The target is a CesT family type III secretion system chaperone from Pseudomonadota.

Target sequence: MTHPYQNLLTDLAQHIGVDPPSLLAEQELRIDALSIFVQQSGEEEAPDVLLCTVLGELPQPRFAQVARTLLQANHLWVGTGGGTLGLSPEGDTVTWCLRLPLQKLDAQMLAVLLADFAKLGLAWREYLEADEGAAPEAPMQMPSMMFAMRV

Starting minibinder sequence: LFFLFMDMEELKLYAKAQKQWLKEAIESGEFERLVEVLKKLFLEIYFFLKEFGDGDDIEDVEDVVTEEELEEGKEEFEEFIKSEEFQSFIRR

The predicted pose of the binder on its target:
Amino acid sequence: MTHPYQNLLTDLAQHIGVDPPSLLAEQELRIDALSIFVQQSGEEEAPDVLLCTVLGELPQPRFAQVARTLLQANHLWVGTGGGTLGLSPEGDTVTWCLRLPLQKLDAQMLAVLLADFAKLGLAWREYLEADEGAAPEAPMQMPSMMFAMRV
Amino acid sequence: LFFLFMDMEELKLYAKAQKQWLKEAIESGEFERLVEVLKKLFLEIYFFLKEFGDGDDIEDVEDVVTEEELEEGKEEFEEFIKSEEFQSFIRR
């Protein structure tokens, strides 16, 4: 963990009102029902901030339909906000990851991006759960509030 | 705000592809929450391209958003570009 990254997370923690040592140690934020992992990645000359989350499980009754939708959302990033949707190698856990250039971020912007990431992530989670193969789709009330955190 | 980290050519390609995806998603009727969230992202990009891009870039926006959504998106975009977050990010 480099000094610029540590400073960004410290400033972020102060900005959103969480304990900076706790954020630096855990590198995880919970926004509504979504846990977002925040890590440094990339080369030393071009470091990235990596945002990652688990969206849920791929519904088995509609595996092919949902998998096709996830691939289509990855096409030119139309449904991913510039990130990547993936399936775990062993099972059907859906993950979403996004890389952002560390040099272009400050705490204020990262807080807004985290709120946006959570909003889109919870929308995907609702889709994954609402698509459980019932005849007319019985709505699953997954996200109670998409953006509870204001930045 | 994801779009701030794409260059202008990537953003044009992204917006056109996103519009097509939204059109199909709306016609299917099965992506209600995703469509709601992605419409707002699309409109941010659309107005960003109109403000800082050149030429005609995105056609038939009314296929994927209502007039009311377009006006709301325009107002939200105009507020965003005046915000300290955006001004600090693009200060050049």

All structures and binding effects described here are predictions from modelled interfaces, not measurements.

## Mutant 1: L1K, L41R, F89H

For binding to the target, L1K, L41R and F89H together are predicted to be very harmful. In the starting design, binder L1 lies against target V112 and L113, with a backbone hydrogen bond to target D116. Binder F89, in helix 4, rests on target M109, while binder L41, in helix 2, grazes target G81.

The mutant cannot be placed reliably on the target, so its contacts are unknown. Putting charged or polar groups against a largely nonpolar surface is a plausible cause. The starting design remains the running best.

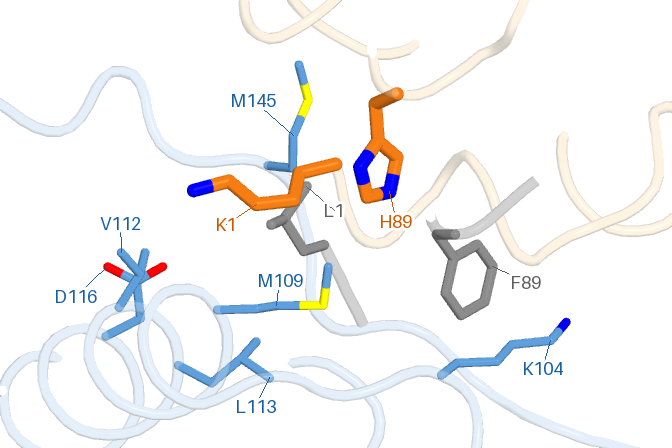
L1K and F89H near target M109, V112, L113 and D116, with old side chains in gray, new ones in orange and target residues in blue. The close-ups each come from a single predicted structure, whose polar contacts are dashed; a bond that most other predictions lack is treated as absent in the text.

## Mutant 2: F5W, F31V, R33F

F5W, F31V and R33F are flagged for a predicted loss of affinity. At binder loop position 5, tryptophan meets the same target residues as phenylalanine: L100, P101, K104, L105 and L113. In another binder loop, the smaller V31 keeps target Y127 but no longer reaches T69.

Binder F33, in helix 2, still touches target A123 and E126, but cannot form arginine's salt bridge with E126. Binder L1 also loses its hydrogen bond to target D116. These losses may outweigh small packing gains elsewhere, and the mutant is dropped.

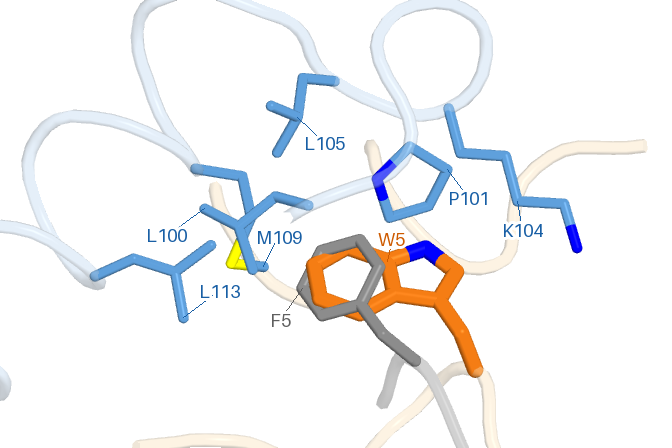
F5W beside target L100, P101, K104, L105 and L113.

## Mutant 3: Q18Y, F31H, L34I

The variant assessed here carries Q18Y, F31H and L34I, and its predicted binding is weaker than that of the running best. In binder helix 1, Q18Y trades a hydrogen bond to the backbone of target V78 for packing against that residue. Binder H31 keeps phenylalanine's contacts with target T69 and Y127 and adds a hydrogen bond to T69.

In binder helix 2, L34I keeps target A123 and W124 but exchanges Y127 for L120. Isoleucine branches closer to the backbone than leucine and may fit less well here, though the three effects cannot be separated. None is kept.

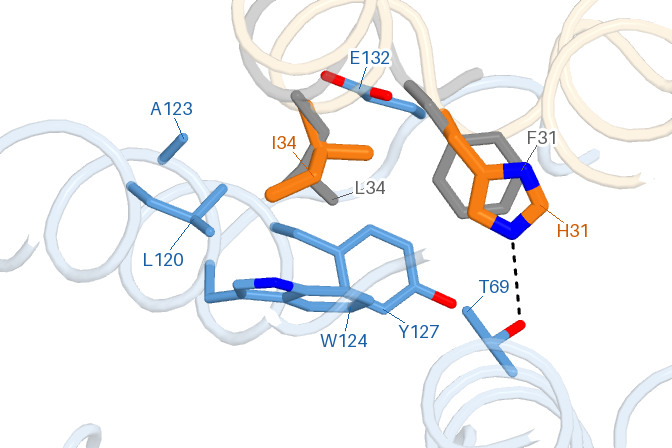
L34I and F31H with target T69, L120, A123, W124 and Y127.

## Mutant 4: F5K, L34K, K40G

The model says F5K, L34K and K40G greatly weaken the interface, and it finds no dependable bound arrangement. Binder F5 normally sits among target L100, P101, L105 and L113, and binder L34 against target A123, W124 and Y127. Lysine at either site would bring a charge into nonpolar surroundings, which is usually costly.

Binder K40 has no consistent target partner, but glycine could destabilize helix 2. The running best is unchanged.

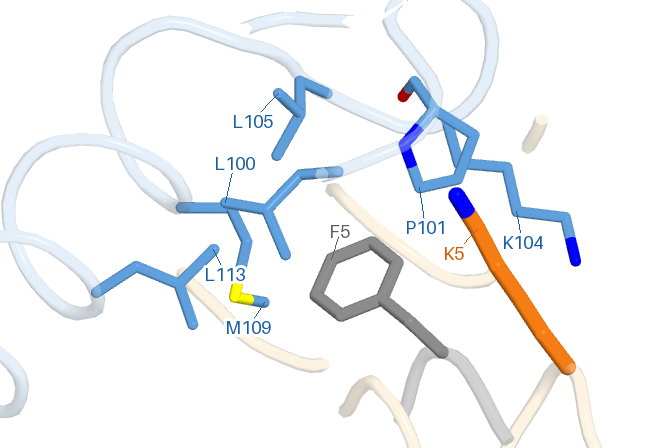
F5K laid onto the earlier design's pose, near target L100, P101, K104, L105 and L113.

## Mutant 5: L11V, W21F, E85A

With L11V, W21F and E85A, the predicted interaction is reinforced. In binder helix 1, W21 lies on target V78, whereas the smaller F21 reaches Q72, A73 and G79 as well. The more compact ring seems to settle more fully against this surface.

In binder helix 4, E85A keeps target Q108 and adds M109, perhaps because alanine suits a methionine neighbor better than a carboxylate does. Binder position 11 has no lasting target contact before or after. Although binder Q18 loses its hydrogen bond to target V78, the trio becomes the running best, and all three substitutions carry forward.

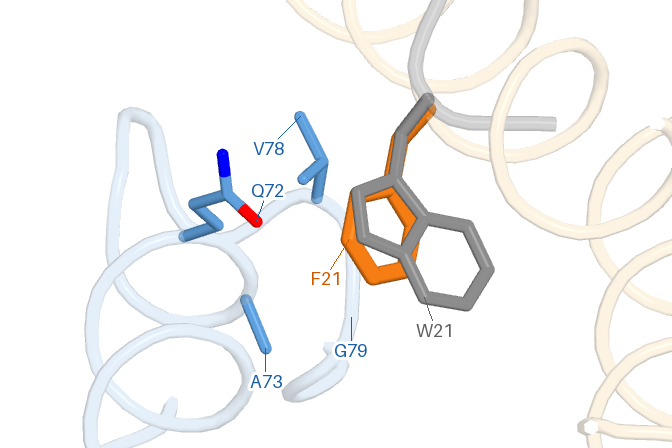
W21F with target Q72, A73, V78 and G79.

## Mutant 6: F2A, E36D, F89V

For target binding, F2A, E36D and F89V are computed to be severely detrimental. Binder F2, in the N-terminal loop, lies against target G81, L98, L113, D116 and F117. Alanine gives up that packing and makes only a backbone-to-backbone hydrogen bond with G81. Binder L1 picks up target G81, W96 and L98, apparently without compensating.

Binder V89 still touches target M109, and position 36 stays off the interface. Losing the ring at position 2 is therefore the likeliest cause, though it is not tested alone. The mutant is discarded.

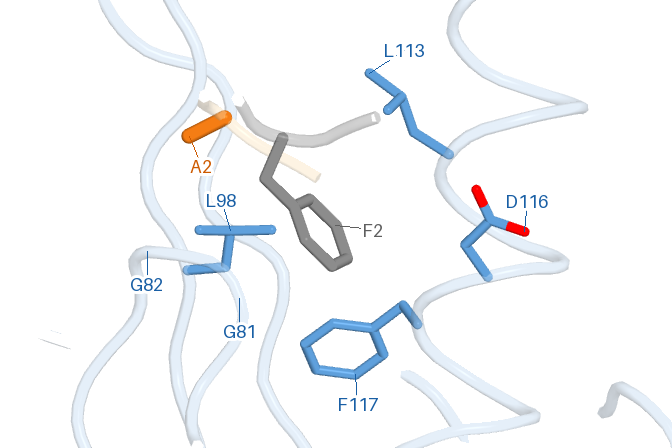
F2A with target G81, L98, L113, D116 and F117.

## Mutant 7: E36D, E44D, S88K

The prediction flags E36D, E44D and S88K as a possible no-op for affinity. In binder helix 2, D36 has no regular partner, and D44 remains close to the like charge of target D116. Shortening that acid leaves the potential repulsion in place.

In binder helix 4, S88K replaces a hydrogen bond to target D106 with glancing contact to D106 and Q108. An opposite charge nearby does not guarantee a salt bridge. The running best stays, and the result suggests E36D contributed little to the previous mutant's decline.

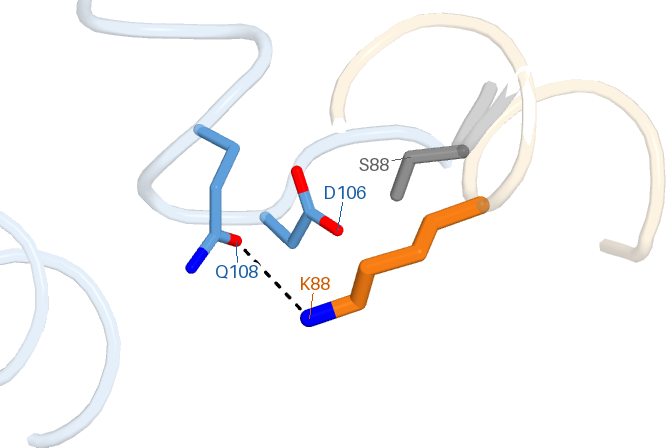
S88K near target D106 and Q108.

## Mutant 8: F2Y, Y14N, S28E

Next comes the F2Y, Y14N and S28E variant, whose modelled binding is stronger than that of the running best. Binder Y2 keeps an aromatic ring against target G81 and L98 and adds G82, while leaving L113, D116 and F117. Glycines expose backbone that a flat ring can lie against, which may suit tyrosine.

In binder helix 1, Y14N gives up packing on target W77 for a faint contact with L76, and S28E stays away from the target. Binder L34 regains target Y127, while binder F31 loses T69. These mixed changes do not clearly explain the gain. All three substitutions enter the new running best.

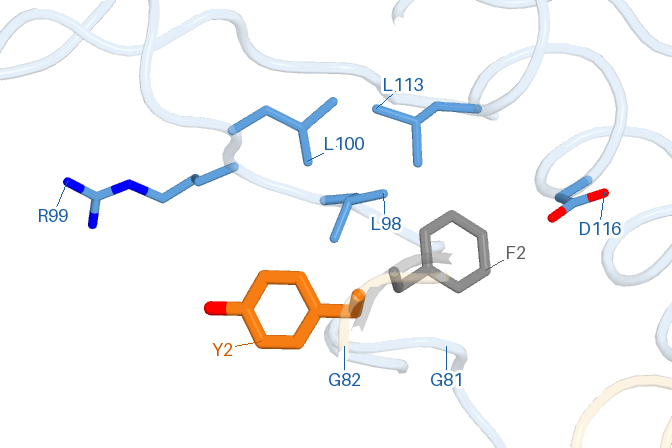
F2Y with target G81, G82, L98, L113 and D116.

## Mutant 9: A17K, E30Y, F80Y

According to the model, A17K, E30Y and F80Y weaken the interface sharply. Binder A17, in helix 1, only brushes target L76 and V78; lysine presses on L76, bringing a charge near a nonpolar loop. Binder loop substitution E30Y swaps a hydrogen bond to target Q65 for hydrogen bonding and packing with T69.

In binder helix 3, F80Y loosens the contact with target M109. Binder A85 loses M109 too, and binder Y2 loses target L98. Eroding these hydrophobic contacts may cost more than the new ones return. The substitutions are not retained.

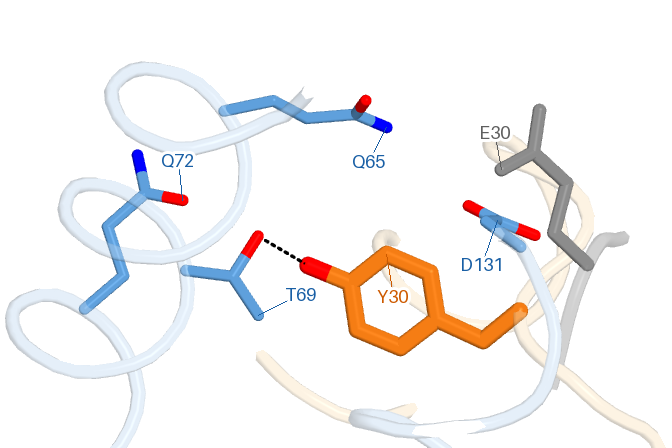
E30Y near target Q65 and T69.

## Mutant 10: E30D, R33W, K40Y

E30D, R33W and K40Y are predicted to undermine the interaction badly, leaving no trustworthy complex to inspect. Binder D30 may be too short to keep glutamate's hydrogen bond to target Q65. Binder W33, like F33 earlier, cannot form the salt bridge with target E126, and K40Y adds another bulky ring to helix 2.

Both mutants with an aromatic residue at position 33 fare worse, which hints that arginine's charge matters. The running best stands.

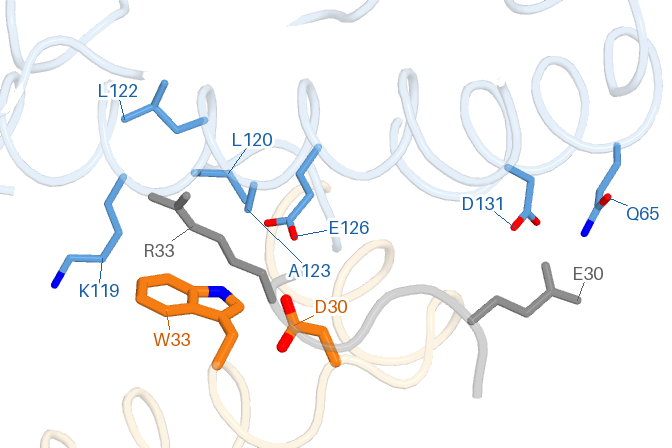
R33W and E30D laid onto the earlier design's pose, near target Q65, A123 and E126.

## Mutant 11: A17L, F86W, S88Q

For binding, A17L, F86W and S88Q are expected to be harmful. Binder L17 sits more firmly on target L76 and V78 than alanine does. In binder helix 4, W86 only skims target M109, just as F86 did, and S88Q loses the hydrogen bond to target D106.

That bond also disappeared with S88K, at little apparent cost, so the contacts leave this decline largely unexplained. Added bulk might be responsible. The mutant is set aside.

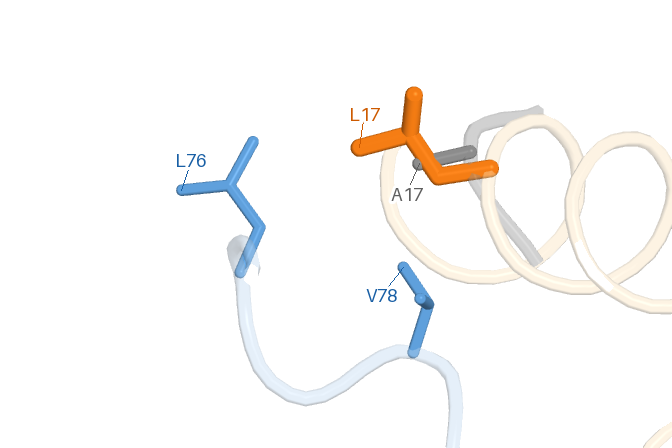
A17L beside target L76 and V78.

## Mutant 12: L1G, E24Q, K40E

L1G, E24Q and K40E earn a flag for a predicted affinity gain. Binder K40 has no stable partner, but E40 forms a salt bridge with target K119. Reversing this charge on helix 2 plausibly turns a repulsion into an attraction.

E24Q removes a charge from binder helix 1 and lightly touches target Q72. L1G surrenders packing against target V112, L113 and D116, so leucine appears dispensable at the binder's tip. The salt bridge is the most evident explanation, although it is not isolated. This becomes the running best, with all three substitutions kept.

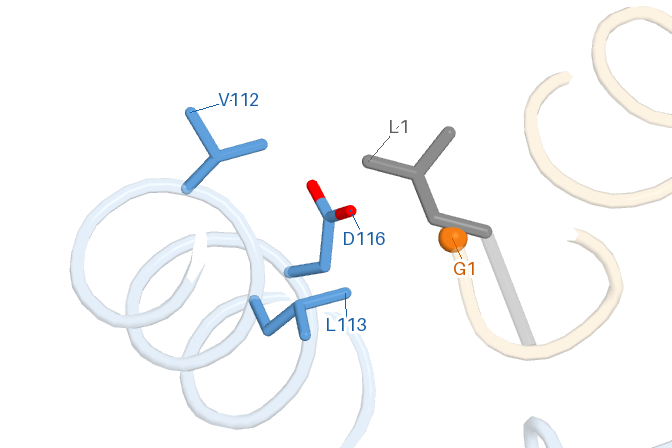
L1G near target V112, L113 and D116.

## Mutant 13: A17V, E30Y, L38D

The variant with A17V, E30Y and L38D has far weaker predicted binding than the running best, and its position on the target is uncertain. Binder L38 lies at the edge of target G79 and L120, where aspartate would put a charge beside a nonpolar surface.

Binder A17 now rests on target L76, and branched valine may crowd that contact or strain helix 1. Binder E30 has no steady partner by this stage, so the effect of tyrosine is hard to judge. Nothing carries forward.

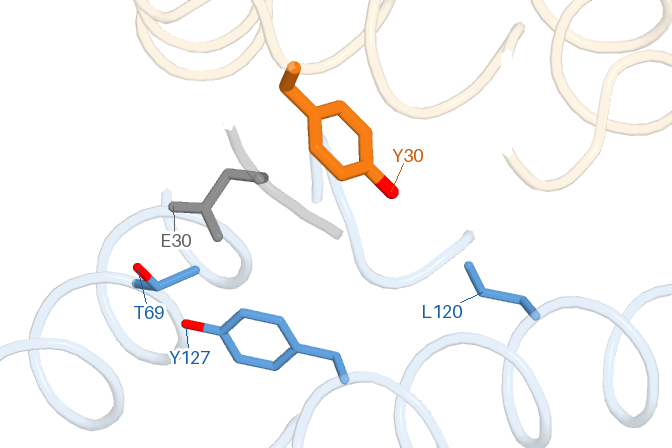
E30Y laid onto the earlier design's pose, with target T69, L120 and Y127.

## Mutant 14: L13I, F21M, V37W

The model says L13I, F21M and V37W severely weaken the interface, yielding no credible binding mode. Binder V37 fits against target K119, L120 and A123, where two helices meet and tryptophan probably lacks room.

F21M removes the binder ring that now spans target Q72, A73, V78, G79 and W124, and flexible methionine may cover that surface poorly. Binder L13 has only marginal contact with target L76, making L13I a less obvious suspect. The running best is retained.

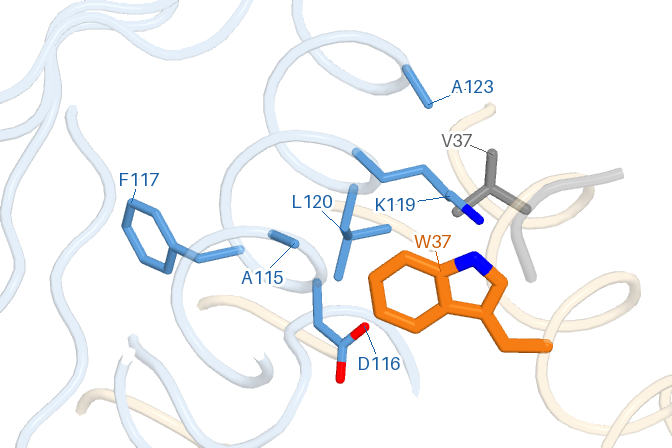
V37W laid onto the earlier design's pose, near target K119, L120 and A123.

## Mutant 15: G1F, L38M, R92M

Owing to G1F, L38M and R92M, the computed interaction is undermined. Binder F1 gains packing on target V112 and a backbone hydrogen bond to D116, but neighboring Y2 loses target L98. Binder M38 makes firmer contact with target G79 than leucine did.

At the binder's C-terminus, R92 hydrogen-bonds to the backbone of target Q103 and L105. Methionine replaces those bonds with packing against K104, L105 and D106. The lost bonds or the altered Y2 fit could explain the decline, and the mutant is not adopted.

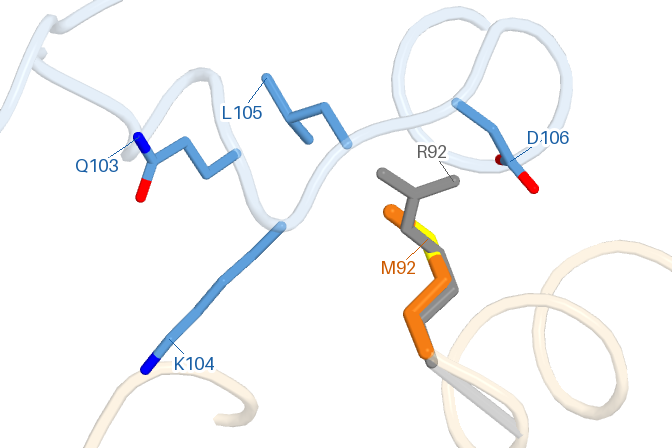
R92M with target Q103, K104, L105 and D106.

## Mutant 16: A17L, L34F, F48Y

For binding to the target, A17L, L34F and F48Y are predicted to be very damaging. Binder L17 extends from target L76 to V78 and M145. Binder F34 meets the same target residues as leucine, A123, W124 and Y127, while position 48 in helix 2 remains off the interface.

The binder shifts as a whole, however: its F5 loses target L100, its F31 loses Y127 and its R33 loses A123. Larger side chains at 17 and 34 may be wedging it out of place. The mutant is rejected.

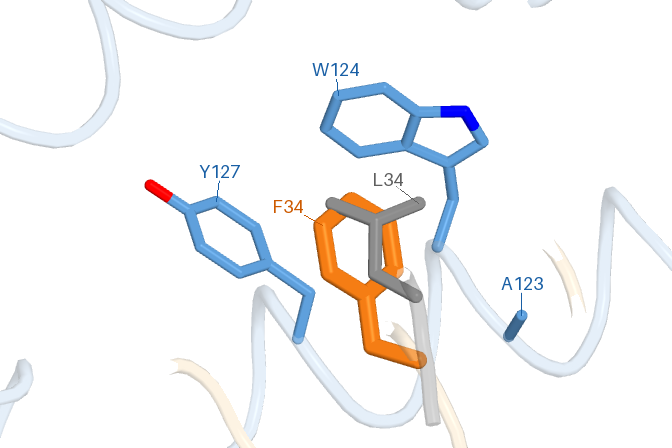
L34F against target A123, W124 and Y127.

## What this target wants

The overall best is mutant 12, which carries L1G, F2Y, L11V, Y14N, W21F, E24Q, S28E, K40E and E85A. Its interface is modelled with confidence, and its predicted binding is far better than the starting design's.

Final sequence: GYFLFMDMEEVKLNAKAQKQFLKQAIEEGEFERLVEVLKELFLEIYFFLKEFGDGDDIEDVEDVVTEEELEEGKEEFEEFIKSEAFQSFIRR

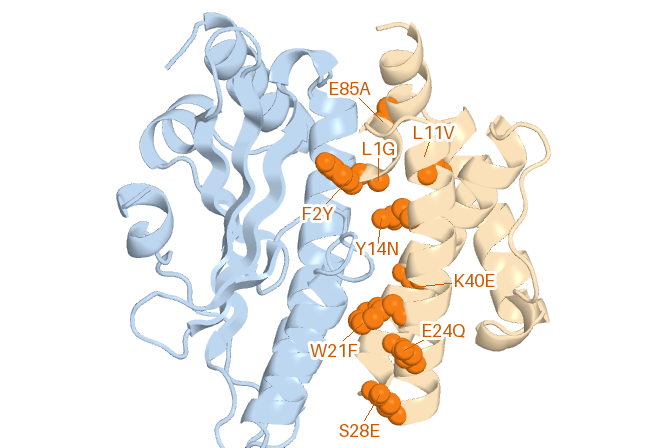
The final complex, with the target in pale blue, the binder in pale orange and side chains that differ from the start as orange spheres.

The substitutions were made in groups, so preferences at single positions are inferences. The predictions favor aromatic rings at the binder's main anchors: Y2 against target G81, G82, L98 and L100; F5 against L100, P101 and L113; F21 across Q72, A73, V78, G79 and W124; and F31 against Y127. Binder L4, F80, A85 and F89 give target M109 nonpolar surroundings.

At close contacts, the predictions favor modest aliphatic side chains: binder A17 against target L76, and binder L34 and V37 along the target helix from K119 to Y127. Around these, they favor matched polar partners, with binder R33 facing target E126, binder E40 facing target K119, and binder R92 bonding to the backbone of target Q103 and L105.

They disfavor removing the ring at binder position 2, placing charges on nonpolar sites such as 5, 34 and 38, enlarging 17, 34 or 37, and trading the salt bridge at 33 for aromatic bulk.